Designing a nanobody against an HTH hxlR-type protein

The target is an HTH hxlR-type domain-containing protein from Candidatus Saccharibacteria.

Target sequence: MSMCDSFKNDPKFKEALRVVGDFWTLRIIAALENEDLRFCGIERALTDSNPATLTNRLKKLEEHKIVARREDNGDTVYTLTRHGAALLPIVQQVHQFTQEV

Starting nanobody, numbered sequentially along the chain: EVQLVESGGGLVQPGGSLRLSCVGSGRTFFRFLVGWYRQAPGQEPEFLARIDSFAITEYADSVKGRFTISRDLAKSTVYLQMDYLKPEDTAVYYCNAVNERRGINAWGQGTQVTVSS

Folding the sequences together gives this model.
Amino acid sequence: MSMCDSFKNDPKFKEALRVVGDFWTLRIIAALENEDLRFCGIERALTDSNPATLTNRLKKLEEHKIVARREDNGDTVYTLTRHGAALLPIVQQVHQFTQEV
Amino acid sequence: EVQLVESGGGLVQPGGSLRLSCVGSGRTFFRFLVGWYRQAPGQEPEFLARIDSFAITEYADSVKGRFTISRDLAKSTVYLQMDYLKPEDTAVYYCNAVNERRGINAWGQGTQVTVSS
Repeated sequence: MSMCDSFKNDPKFKEALRVVGDFWTLRIIAALENEDLRFCGIERALTDSNPATLTNRLKKLEEHKIVARREDNGDTVYTLTRHGAALLPIVQQVHQFTQEV
Repeated sequence: EVQLVESGGGLVQPGGSLRLSCVGSGRTFFRFLVGWYRQAPGQEPEFLARIDSFAITEYADSVKGRFTISRDLAKSTVYLQMDYLKPEDTAVYYCNAVNERRGINAWGQGTQVTVSS
């Protein structure tokens, strides 16, 4: 067993960084923290977004199983998966970083 | 609706440790503010600790340094690690889950912790 702590070069960790390091990922996760939202609800929560960008980012988050689409009384809504909800503490740490000093 | 099932209680000697578990049902359990309370016979209920979806924690002064609350979102479980247990920690321990946006305040059935030699 290696005593070296080399997770920074792990392909799985690097792929997670590509997803988490996107400008939209943590912001979408934060928008979905409190409730499931339709596309327009996410759009209203992220006031600097446009439909093409948001559509593309949501598709990528679905592919990574961070968000899922769900049918709710004939409407399609987006929800956080348990996998995606595990990123919520990172949102808090980024926010806390902006509040120091 | 959310249902809560506590486990992990039992009899332990003074100075010992126990870990309580609270398993929450439902897809939206991760949104709940989840906490632990206890009540000994003839005593008022006492808040111990709580944790939110961002992993922000709060502790009662009476248990700081001895008790640790944590959360495993993948397992829909909140834990209370209790170390350096004393006879005065003897009580029924309850899990509580609150979602203020939805007006939900749910309680488990409780699990007995007894600290005795």

All structures and binding effects here are computed, not measured.

Round 1. The nanobody takes three replacements: R to K at position 27, R to K at 31 and A to F at 55. Predicted binding is far weaker, with no reliable pose. The original R31, in CDR1, forms a salt bridge with target D36 and hydrogen-bonds to the backbone of target L32, E33 and E35. Lysine keeps the charge but probably cannot span that network, though the other replacements may also matter.

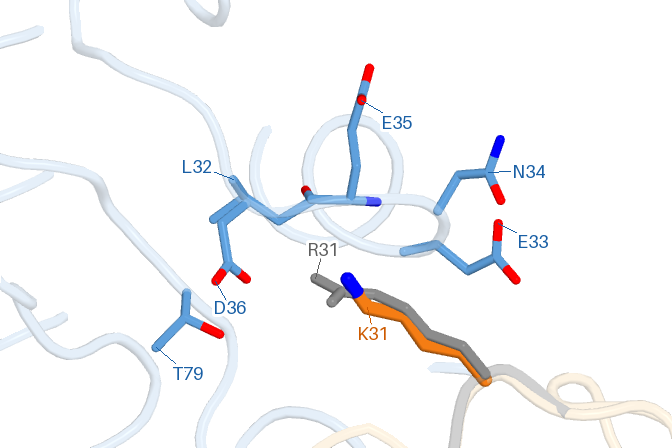
R to K at position 31, laid onto the earlier pose near target L32 to D36, with the old side chain gray, the new one orange and the target blue. The close-ups each come from a single predicted structure, whose polar contacts are dashed; the text counts only contacts that most of the models share.

Round 2. With R to E at position 27 and S to G at 53, the design is far inferior by the score and has no dependable pose. R27 had paired with target D36 and hydrogen-bonded to target T79, while S53, in CDR2, had hydrogen-bonded to target E33. Glycine has no hydroxyl to offer, but the two effects cannot be separated.

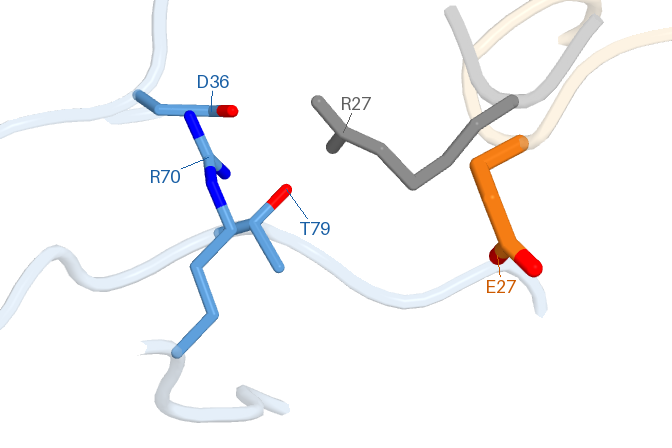
R to E at position 27, with target D36, R70 and T79.

Round 3. Next come F to W at position 30, D to N at 52 and A to Y at 55. Predicted binding is much weaker, and the placement is uncertain. Binder F30 had rested on target L80, A85 and L88, and A55 on target P89, so larger rings may crowd these surfaces. Binder D52 had no lasting contact.

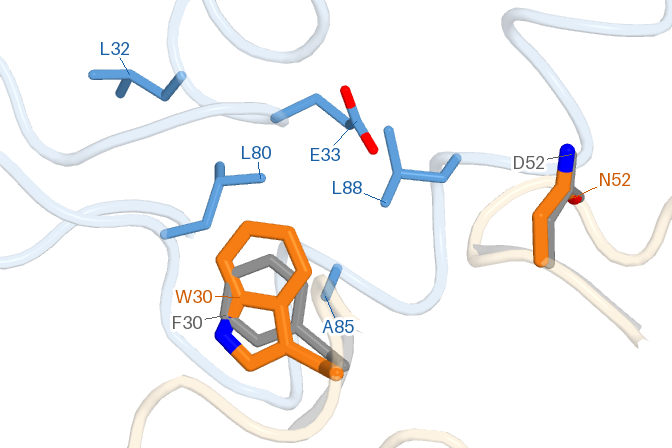
F to W at position 30 and D to N at 52, with target E33, L80, A85 and L88.

Round 4. F to Y at position 30 and S to I at 53 leave the design far inferior by the score, without a trustworthy pose. Tyrosine retains the ring that lay on the target's hydrophobic patch. Isoleucine cannot make serine's hydrogen bond to target E33, which makes it the likelier culprit.

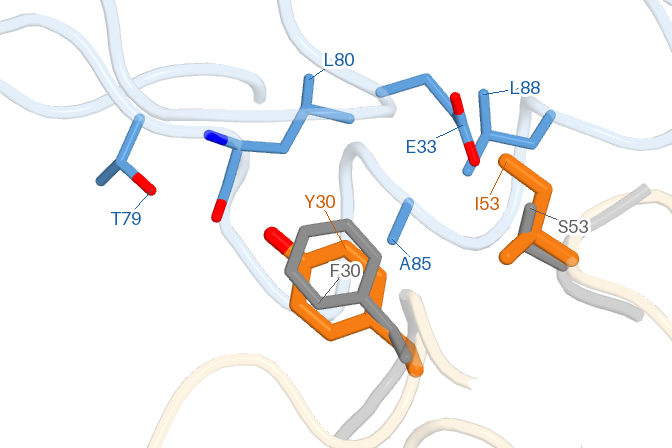
F to Y at position 30 and S to I at 53, laid onto the earlier pose near target E33, L80 and L88.

Round 5. The replacements are R to E at position 27 and F to Y at 54. Predicted binding is stronger, and this becomes the running best. R27 had reached target D36 at the price of sitting near the like-charged target R70, whereas E27 forms a salt bridge with target R82. Y54 keeps phenylalanine's packing against target E33, L88, V91 and Q92, and binder S53 now also leans on E33. Relief of the charge conflict is a plausible contributor.

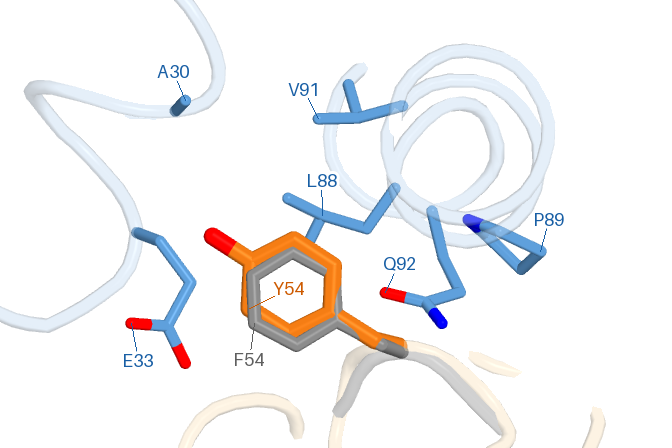
F to Y at position 54, with target E33, L88, V91 and Q92.

Round 6. After R to T at position 31 and S to R at 53, predicted binding is far weaker and no convincing pose emerges. Threonine is too short and uncharged to reproduce R31's hold on the target loop around E35 and D36. Arginine could in principle pair with target E33, but may not fit serine's space.

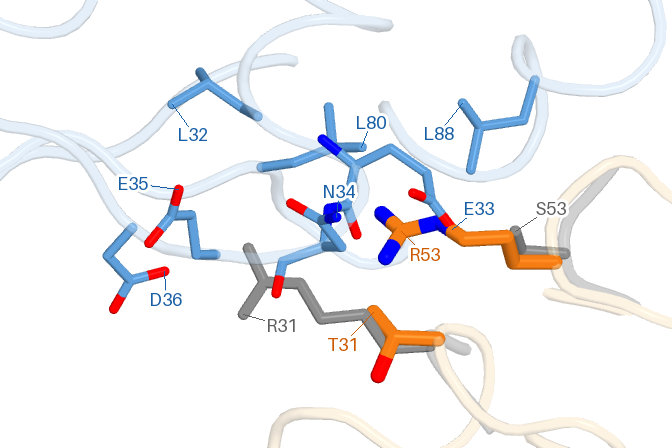
R to T at position 31 and S to R at 53, laid onto the earlier pose near target L32 to D36.

Round 7. Y to F at position 54, together with E to R at 100, is inferior by the score. Both rings touch the same target residues, and binder position 100, in CDR3, has no stable contact with either charge. The contacts do not explain the drop.

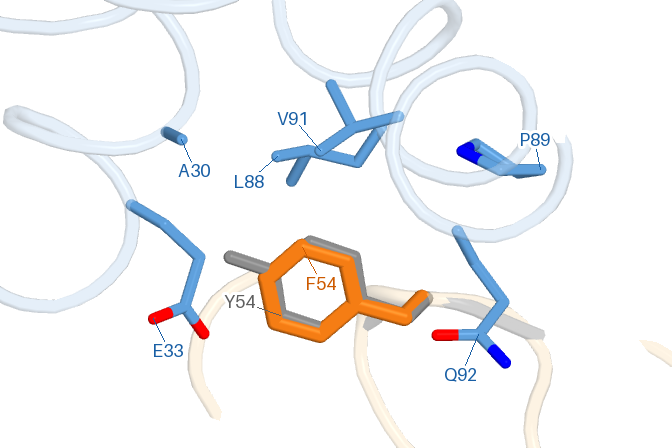
Y to F at position 54, with target E33, L88, V91 and Q92.

Round 8. This round tries F to I at position 30 and S to T at 53. Predicted binding is much weaker, with no well-defined pose. Isoleucine lacks the flat ring that covered target L80, A85 and L88. Threonine keeps a hydroxyl for target E33 but adds a methyl group, so either replacement could be a problem of shape.

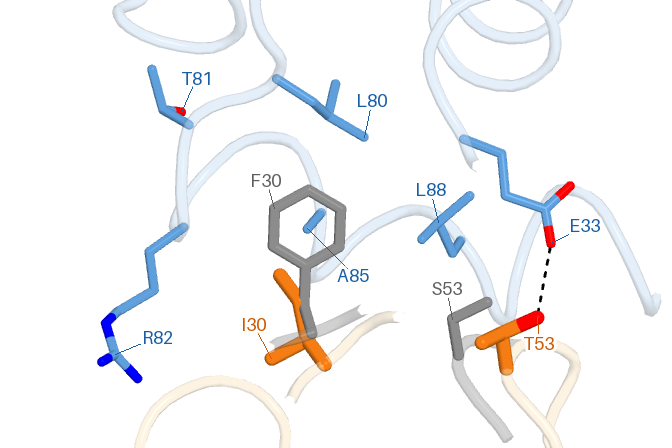
F to I at position 30 and S to T at 53, with target E33, L80, A85 and L88.

Round 9. With Y to R at position 54 and I to L at 56, predicted binding is about the same, and the running best stands. R54 loses contact with target V91 but adds a salt bridge to target E33 and a hydrogen bond to target Q92. L56 rests on Q92 as isoleucine did, and binder F30 now touches target R82. Polar gains may offset the lost packing.

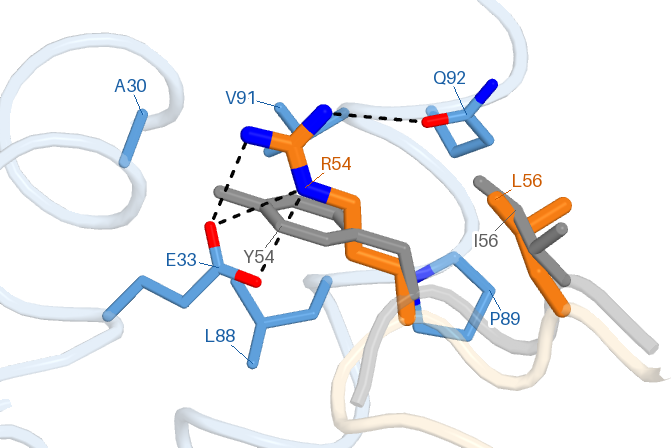
Y to R at position 54 and I to L at 56, with target E33, L88, V91 and Q92.

Round 10. The replacements are E to R at position 27, Y to F at 54 and A to G at 55. The result is inferior by the score. R27 leaves target R82 for D36 and the unfavorable neighborhood of R70. F54 packs as before, but G55 gives up target P89, and binder A74 loses its backbone hydrogen bond to R82. Several small losses may be adding up.

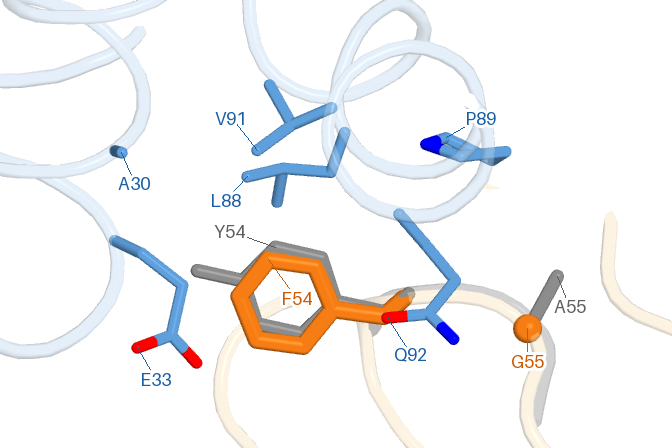
Y to F at position 54 and A to G at 55, with target L88, P89, V91 and Q92.

Round 11. F to Y at position 30, T to A at 57 and R to K at 101 make predicted binding stronger, giving a new running best. Y30 keeps the hydrophobic patch, packs against target R82 and adds a hydrogen bond to the backbone of target L80. Binder E27 gains one to R82's backbone. K101 preserves the salt bridge with target E35, and A57 has no steady partner. Y30 looks the likeliest contributor, which also points to I53 as the trouble in round 4.

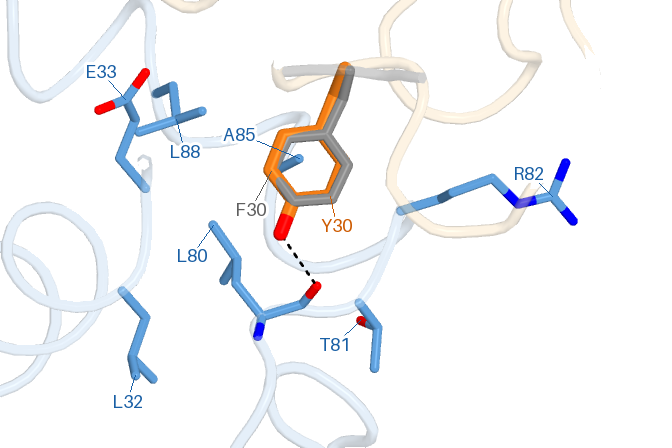
F to Y at position 30, with target L80, R82, A85 and L88.

Round 12. Trying G to I at position 26, Y to F at 30 and Y to F at 54 yields weaker predicted binding. G26 only grazed target R82, and I26 finds no regular partner. F30 loses the hydrogen bond to target L80 and the packing on L88, while binder E27 loses its bond to R82's backbone. F54's contacts are unchanged. This fits a useful role for Y30's hydroxyl without isolating it.

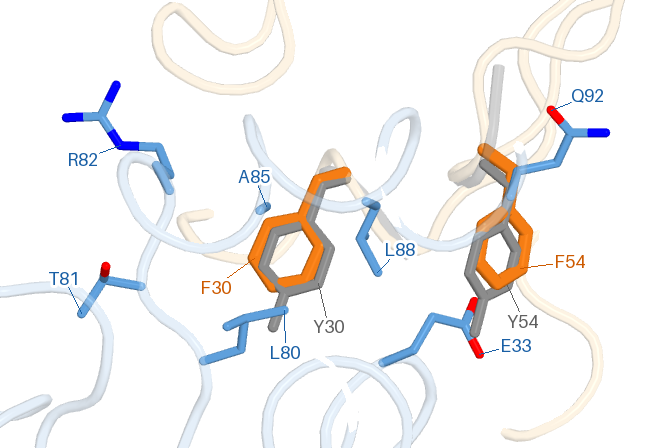
Y to F at positions 30 and 54, with target L80, R82, L88 and Q92.

Round 13. With T to K at position 28 and Y to N at 54, the design is far inferior by the score and cannot be placed reliably. T28 had only brushed target T79. Asparagine is probably too short to cover target L88 and Q92 as phenylalanine, tyrosine and arginine do, though K28 may share the blame.

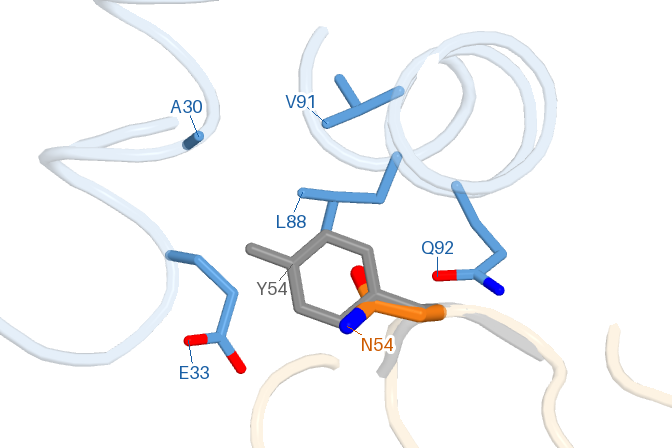
Y to N at position 54, laid onto the earlier pose near target E33, L88, V91 and Q92.

Round 14. The pair here is E to N at position 27 and Y to D at 30. Predicted binding is far weaker, with no credible pose. Asparagine lacks the charge that paired with target R82, and aspartate puts a short, charged group where a ring covered target L80, A85 and L88. Either could be costly.

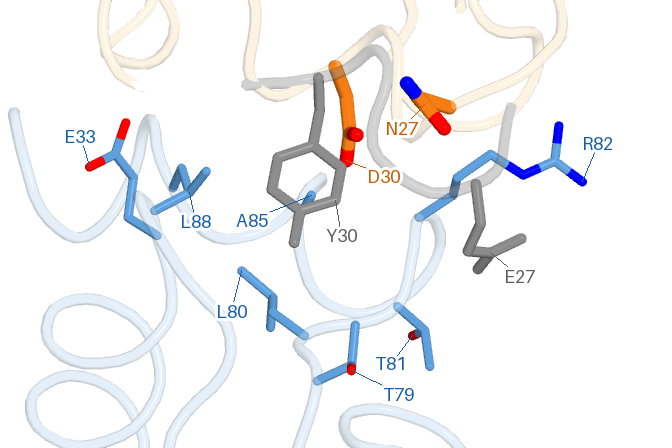
E to N at position 27 and Y to D at 30, laid onto the earlier pose near target L80, R82 and L88.

Round 15. D to N at position 52 and N to D at 99 produce a design that is superior by the score and becomes the running best. Neither position touches the target consistently, before or after, but binder R102 gains a hydrogen bond to the backbone of target N34. Moving the negative charge may help position CDR3, an indirect effect that remains an inference.

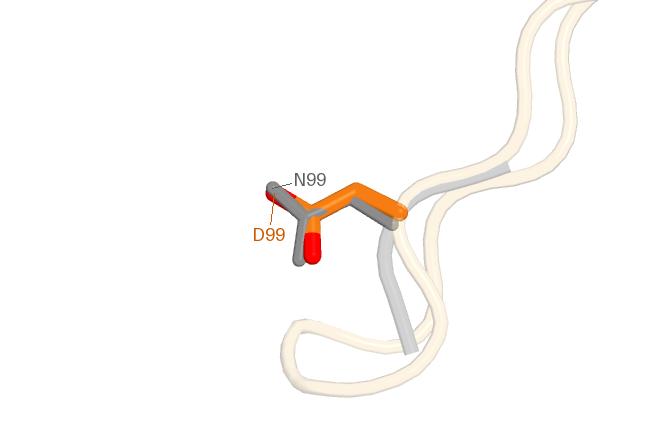
N to D at position 99, with no target residue close enough to draw.

Round 16. Three replacements go in: E to R at position 27, Y to F at 54 and K to R at 101. Predicted binding is much weaker. R27 abandons target R82 for D36, again near R70. F54 keeps its packing and R101 its salt bridge with target E35. CDR1 seems to shift, as Y30 trades its backbone hydrogen bond from target L80 to E33 and R31 loses its bond to target L32. New bonds from R27 to L80's backbone and from binder S76 to R82 apparently do not compensate.

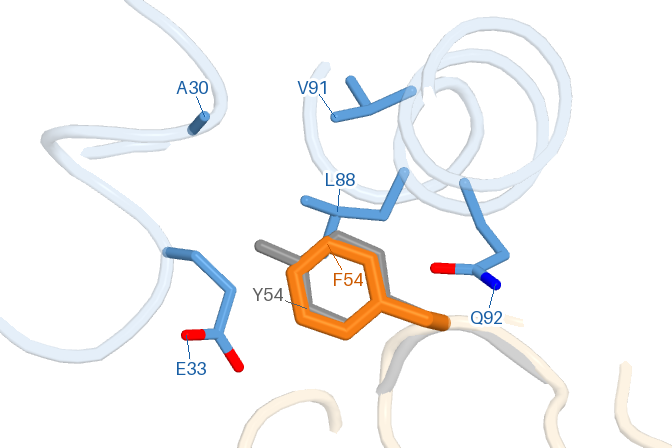
Y to F at position 54, with target E33, L88, V91 and Q92.

Round 17. E to R at position 27, Y to F at 30 and Y to F at 54 give a design far inferior by the score. R27 again sits by target D36 and R70, F30 lacks the hydrogen bond to target L80, and F54 packs as Y54 did. Binder positions 27, 30 and 74 all let go of target R82, and K101 stops packing on target E35. Losing the cluster around R82 plausibly explains much of the fall.

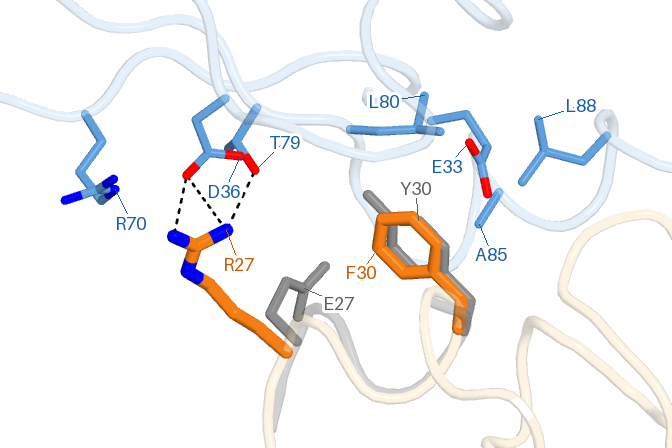
E to R at position 27 and Y to F at 30, with target D36, R70, L80 and L88.

The overall best is the round 15 design, which carries E27, Y30, N52, Y54, A57, D99 and K101. Its predicted binding is far stronger than the starting nanobody's, and its interface is modelled with confidence.

Final sequence: EVQLVESGGGLVQPGGSLRLSCVGSGETFYRFLVGWYRQAPGQEPEFLARINSYAIAEYADSVKGRFTISRDLAKSTVYLQMDYLKPEDTAVYYCNAVDEKRGINAWGQGTQVTVSS

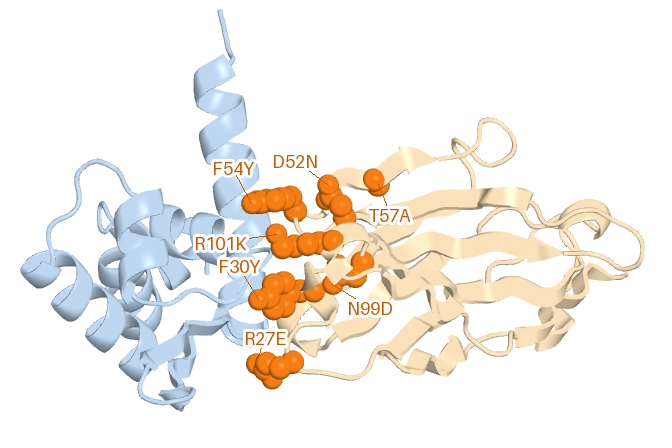
The final complex, with the target pale blue, the nanobody pale orange and the side chains that differ from the start as orange spheres.

The predictions favor a CDR1 with three anchors: an acidic residue at 27 for target R82, a tyrosine at 30 to cover target L80, A85 and L88 while bonding to the backbone, and an arginine at 31 for the target stretch from L32 to D36. In CDR2, they favor a small serine at 53 facing target E33, alanine at 55 against target P89, and isoleucine or leucine at 56 against target Q92. Position 54 suits a large side chain. Arginine holds level, and tyrosine consistently comes out ahead of phenylalanine, for reasons the contacts do not reveal. In CDR3, positive charge at 101 meets target E35 and R102 bonds to target N34, while framework L73 and A74 rest against the target helix that carries R82 and A85.

The predictions argue against positive charge at binder position 27, any substitute for R31 or S53, a residue other than tyrosine or phenylalanine at 30, a short polar residue at 54, and glycine or bulky rings at 55. Every replacement was tested alongside others, so these are patterns across rounds and not isolated effects.